Engineer: The target is pyruvate kinase from Alkalihalophilus, possibly just one domain of it. The binder is a nanobody, numbered sequentially along its chain, as the target is.

Target: MEKYTVDRIEDGQMAVLLKRDDEKISKDVSLDDLPKGISEGDILSIRFDEQGNIVQAKILKVEKEAALKKANDLLEKLRNKNKKS

Starting nanobody: EVQLQASGGGLVQAGGSLRLSCAASGSISIYNRVAWYRQSPGKERELVAKSYNGNPNYADSVKGRFTISNDAAKNTVDLQMNSLKPEDTAVYYCNAARYIPDLFGNELIKVWGQGTQVTVSS

Where is the site?

Analyst: It spans a target loop from Asp32 to Lys36, and a second stretch from Asn53 through the Val55 to Ile59 strand and into a helix. Every structure and outcome we discuss is a computational prediction, not a measurement.

Engineer: In the binder's CDR3, Asp102 forms a salt bridge with target Lys58. Leu108 packs against target Asp33, Leu34 and Pro35, and its backbone pairs with Ala57. Is D102A+L108A predicted to out-bind the starting design?

Analyst: No, it falls short, and the model finds no reliable pose. Alanine offers neither charge nor much hydrophobic surface, so either loss could matter.

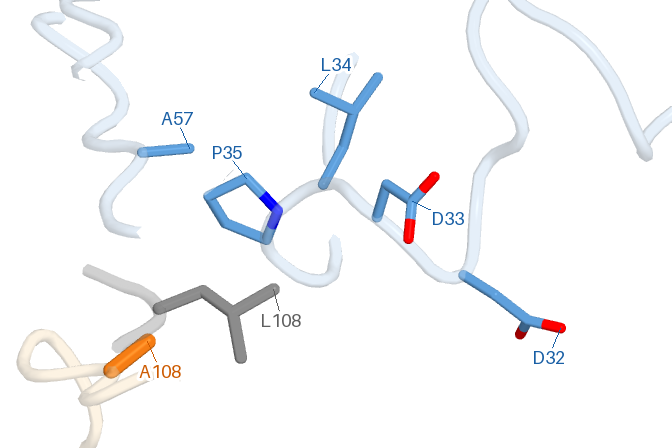
L108A laid onto the earlier pose near target Asp33, Leu34 and Pro35, with the old side chain gray, the new one orange and target residues blue. In every panel, a dashed line is a polar contact in that particular model; the discussion ignores those that don't recur across predictions.

Engineer: Say we make Y99W+K110M in CDR3. Tyr99 rests on target Pro35 and Lys36. Lys110 bridges to target Asp33, hydrogen-bonds to the Asp32 backbone, and packs and pairs backbones with Val55. Predicted gain, loss or no change?

Analyst: A large gain, so this mutant becomes the current lead. Trp99 keeps the packing and adds a hydrogen bond to the target's Leu34 backbone. Met110 keeps the Val55 contacts and lies against Asp33, while binder Arg33 takes over the lysine's polar partners. Methionine may suit this partly hydrophobic spot, though either substitution could be responsible.

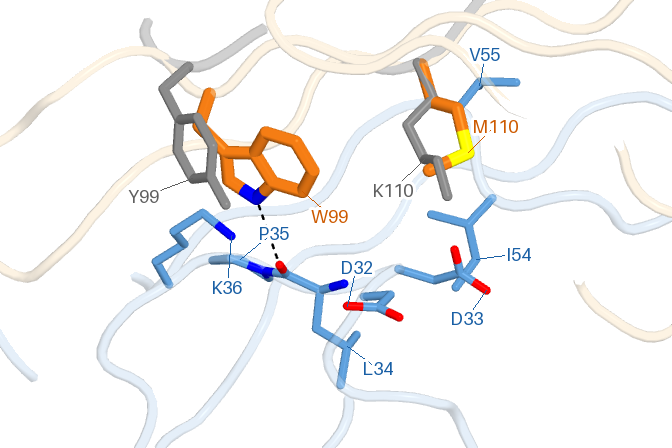
K110M and Y99W beside target Asp33, Leu34, Pro35, Lys36 and Val55.

Engineer: Binder Glu107 hydrogen-bonds to target Gln56 and lies along Lys58, and Ile109 packs on Gln56. Does E107Y+I109N improve predicted affinity?

Analyst: No, it drops. Tyr107 lies against both target residues but loses the hydrogen bond, and Asn109 only grazes target Val55. An acid probably suits the neighborhood of Lys58 better than a ring does.

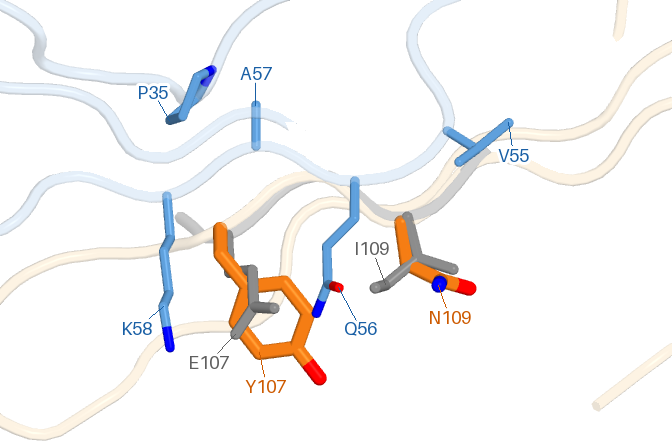
E107Y and I109N near target Val55, Gln56 and Lys58.

Engineer: Arg33 in CDR1 bonds to the target's Asp32 backbone and bridges to Asp33, while binder Asp102 now pairs with target Lys64. Can R33E+D102Y beat the current lead in the model?

Analyst: No, it falls far short, with no trustworthy pose. Glu33 would put negative charge beside the target's aspartates, a likely repulsion, and Tyr102 cannot form a salt bridge.

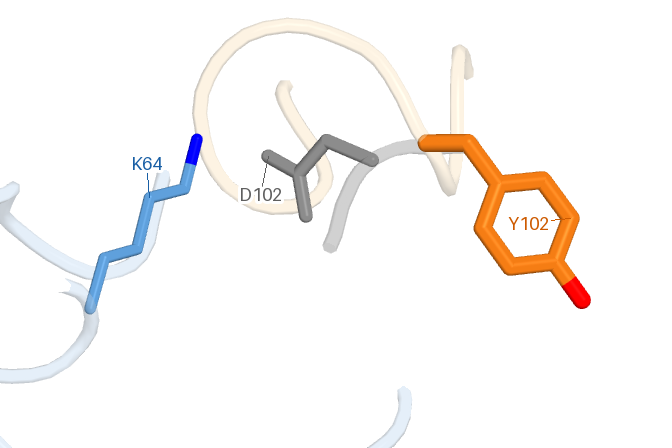
D102Y laid onto the earlier pose near target Lys64.

Engineer: Suppose we make L108I+I109N. Binder Leu108 contacts target Asp33, Leu34 and Ala57, and Ile109 still sits on Gln56. Which way does predicted binding move?

Analyst: Up, and this becomes the current lead. Ile108 keeps those contacts and reaches target Pro35, and binder Met110 picks up Ile54. Asn109 only brushes the target strand. Isoleucine's branching may fit better and favor an extended backbone, but its effect isn't isolated.

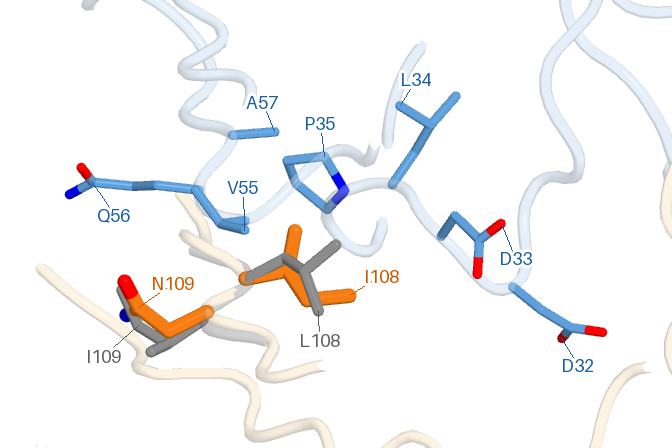
L108I and I109N beside target Leu34, Pro35, Gln56 and Ala57.

Engineer: Lys50 in CDR2 forms a salt bridge with target Asp32, and Ile108 sits between the target's loop and strand. Is affinity expected to rise with K50R+I108L?

Analyst: No, it declines. Arg50 keeps the bridge, while Leu108 loses target Pro35. That fits a preference for isoleucine, although the bulkier arginine may contribute.

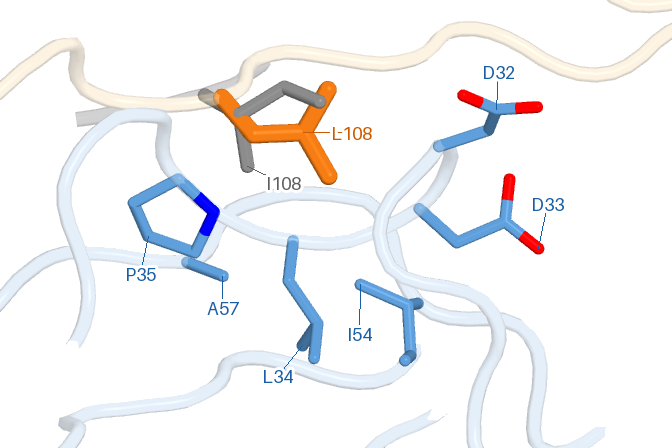
I108L near target Leu34, Pro35 and Ala57.

Engineer: Tyr52 in CDR2 leans on target Lys36. Binder Trp99 covers target Pro35 and Lys36 and bonds to the Leu34 backbone. Does the model put Y52N+W99K ahead of the current lead?

Analyst: No, far behind, and the pose is uncertain. The rings that lie against the target lysine's hydrocarbon stem are gone, and Lys99 brings a like charge, which plausibly explains it.

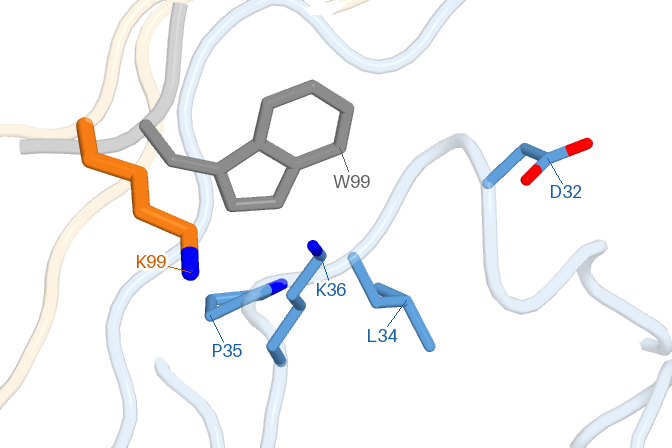
W99K near target Leu34, Pro35 and Lys36.

Engineer: Take W99F+F104D, changing that same tryptophan and binder Phe104, which packs on target Lys64. Predicted gain, loss or neither?

Analyst: A gain, and it is carried forward as the current lead. Phe99 touches only target Lys36, and Asp104 skims Lys58, Ile59 and Lys61. Binder Leu103, Gly105 and Asn106 gain backbone hydrogen bonds to target Lys61, Lys58 and Ile59 respectively, though binder Arg33 loses its salt bridge. CDR3 seems to settle along the strand, perhaps helped by an acid near those lysines.

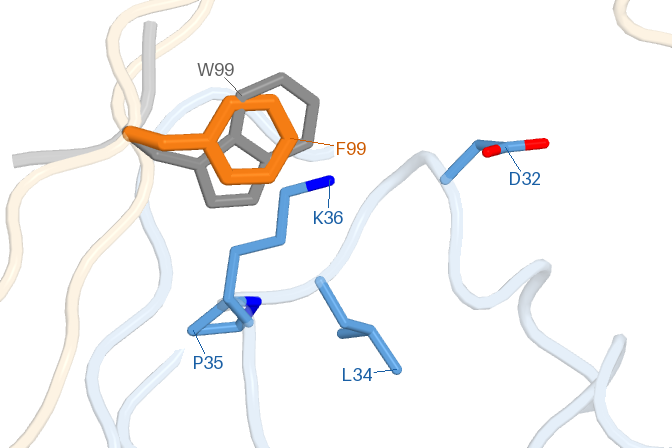
W99F beside target Leu34, Pro35 and Lys36.

Engineer: Binder Arg33 still bonds to the target's Asp32 backbone. Binder Asn106 bonds to the target's Lys36 backbone and pairs with Ile59. Does R33I+N106R raise computed affinity?

Analyst: No, it drops sharply, and no dependable pose emerges. Isoleucine cannot make arginine's side-chain hydrogen bond, and Arg106 may be too long and too positive beside target Lys36.

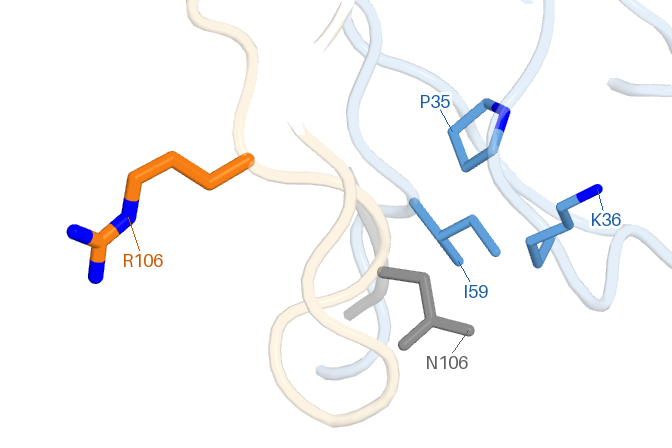
N106R laid onto the earlier pose near target Pro35, Lys36 and Ile59.

Engineer: L103T+N106M changes that asparagine along with binder Leu103, whose backbone bonds to target Lys61. Is it predicted to out-bind the current lead?

Analyst: No, it falls well short. Thr103 makes no lasting contact. Met106 keeps the Ile59 pairing and touches target Pro35, but loses the Lys36 bond. Binder Gly105's hydrogen bond and Glu107's salt bridge to target Lys58 also go, suggesting that CDR3 shifts.

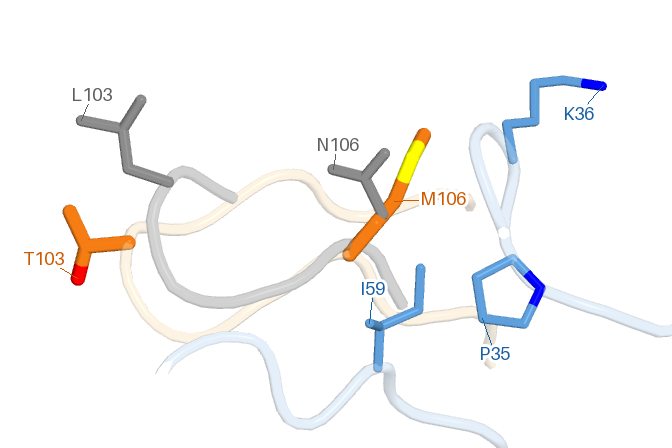
N106M and L103T with target Pro35, Lys36 and Ile59.

Engineer: Binder Asp102 is back to bridging target Lys58, and Asn109 only brushes Val55 and Gln56. Say we make D102G+N109Y. What is the predicted effect?

Analyst: No real change, so the current lead stays. Tyr109 packs against and hydrogen-bonds to target Gln56. Gly102 loses contact, and the bonds from binder Gly105 and Glu107 to Lys58 disappear. The gains and losses may cancel.

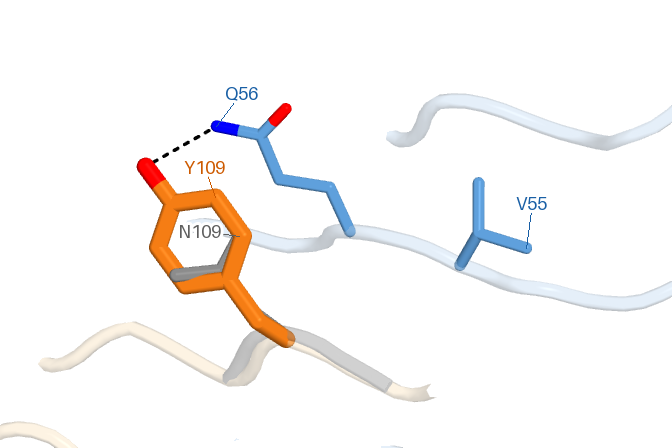
N109Y beside target Val55 and Gln56.

Engineer: Binder Gly105 makes a backbone bond to target Lys58, and Ile108 packs on Asp33, Leu34, Pro35 and Ala57. Does G105W+I108W improve modelled affinity?

Analyst: No, it drops steeply. Trp105 lies on target Lys58 and Leu60, and Trp108 adds a bond to the Asp33 backbone. But position 105's backbone bond goes, as do binder Asp102's salt bridge and Asn106's bond to target Lys36. The large rings probably push CDR3 out of place.

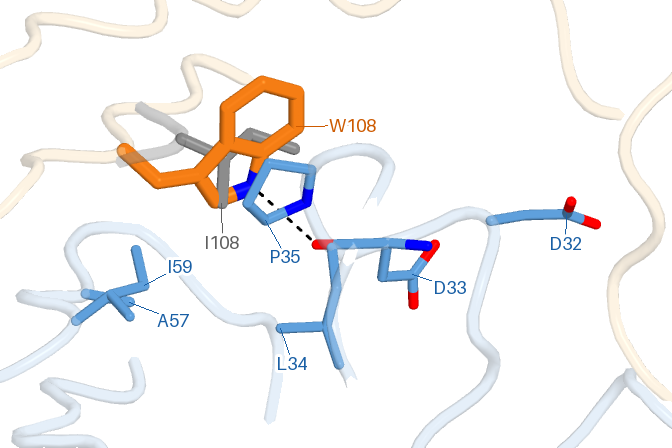
I108W among target Asp33, Leu34, Pro35 and Ala57.

Engineer: Can I108Y+N109F, replacing that packed isoleucine and the lightly touching asparagine next to it, beat the current lead in the prediction?

Analyst: No, it trails badly, without a credible pose. A ring at 109 is tolerated in the D102G+N109Y mutant, so crowding by Tyr108 is the likelier cause.

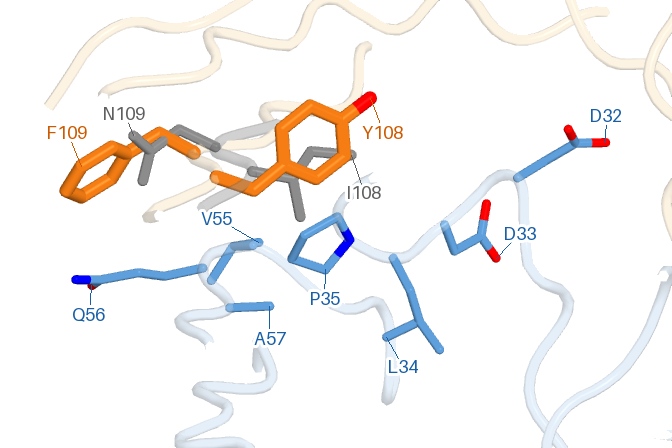
I108Y and N109F laid onto the earlier pose near target Leu34, Pro35, Gln56 and Ala57.

Engineer: Consider F99A+G105Y, with binder Phe99 resting on target Lys36 and Gly105 bonded to Lys58. Expected gain, loss or no change?

Analyst: A large loss. Neither new residue holds a steady contact, and binder Asp102, Leu103 and Asn106 each lose a polar link, despite a few new contacts along the target strand. Alanine is probably too short to reach Lys36, and tyrosine may disturb a turn that glycine allows.

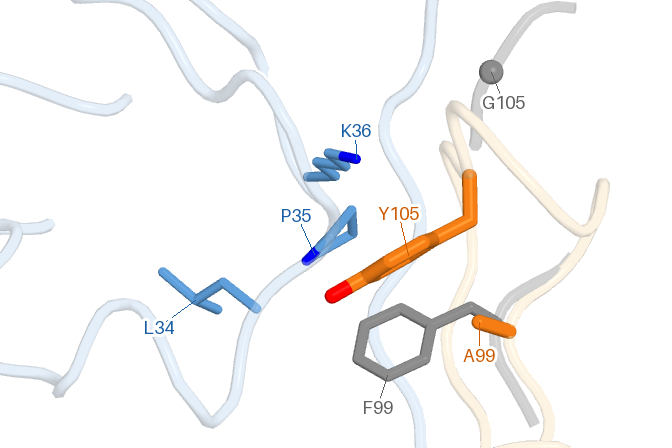
G105Y and F99A near target Leu34, Pro35 and Lys36, with the old binder laid onto the new pose.

Engineer: R33N+N106Y changes the binder residues that bond to the backbones of target Asp32, Lys36 and Ile59. Does predicted affinity improve?

Analyst: No, it falls heavily, and the model cannot place the binder with confidence. Asn33 may lack arginine's reach and charge, and Tyr106 may not fit where the small amide sits.

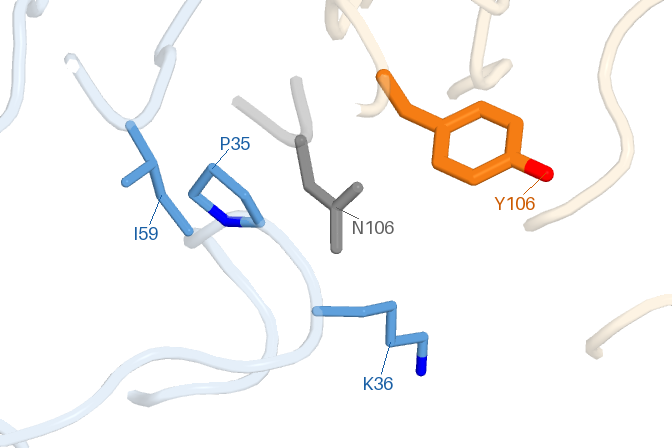
N106Y laid onto the earlier pose near target Pro35, Lys36 and Ile59.

Engineer: Binder Lys50 bridges to target Asp32, and Asn106 links Lys36 and Ile59. Is K50H+N106E computed to out-bind the current lead?

Analyst: No, it falls far short. His50 loses contact, and Glu106 keeps only the Ile59 pairing. Bonds to target Lys58 and Lys61 go too. Histidine is short and mostly neutral, and glutamate cannot donate a hydrogen bond to a backbone carbonyl, so both may hurt.

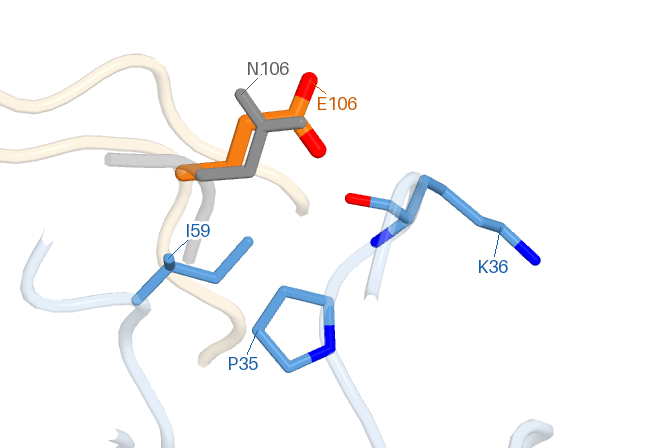
N106E near target Pro35, Lys36 and Ile59.

Engineer: Say we make R33V+F99Y, where binder Arg33 holds the target's Asp32 backbone and Phe99 meets Lys36. Gain, loss or no change in the model?

Analyst: A large loss, with no reliable pose. Tyr99 packs against the target in the starting design, so the missing arginine is the stronger suspect.

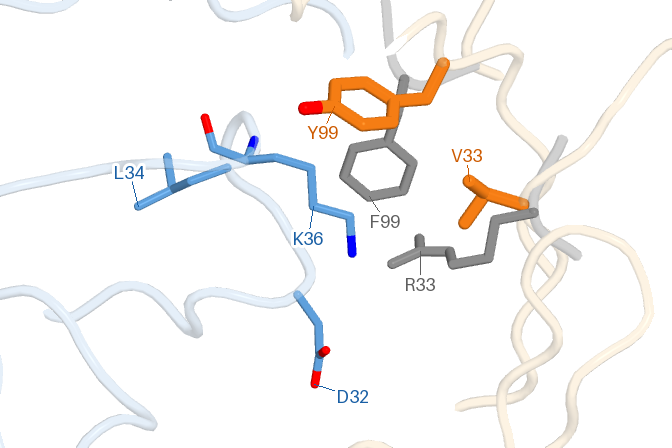
F99Y and R33V laid onto the earlier pose near target Asp32, Leu34 and Lys36.

Engineer: Which design is best overall?

Analyst: The one carrying Y99F+F104D+L108I+I109N+K110M. It has a confidently modelled interface and is predicted to bind far better than the start.

Final nanobody: EVQLQASGGGLVQAGGSLRLSCAASGSISIYNRVAWYRQSPGKERELVAKSYNGNPNYADSVKGRFTISNDAAKNTVDLQMNSLKPEDTAVYYCNAARFIPDLDGNEINMVWGQGTQVTVSS

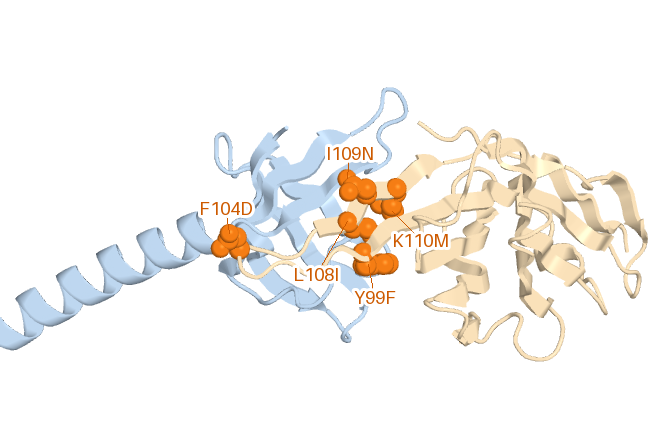
The whole final complex, with the target pale blue, the binder pale orange and the side chains that differ from the start as orange spheres.

Engineer: So what does this target want from a binder?

Analyst: The predictions favor a CDR3 that runs along the target strand, pairing backbones at binder positions 106, 108 and 110, while framework Arg45 and Trp112 hold target Asn53 and Ile54. They favor moderate hydrophobic side chains, Ile108 and Met110, between strand and loop, along with a flexible Gly105 and a small, polar Asn106.

The target's acidic Asp32 suits binder Arg33 and Lys50. Target Lys36 suits rings at 52 and 99, and the region around Lys58 suits acids at 102, 104 and 107. Position 109 looks tolerant.

The predictions disfavor replacing Arg33 or Asn106, putting large rings at 105 or 108, and losing the ring at 99. Because every mutant carries paired substitutions, each single-position preference remains an inference.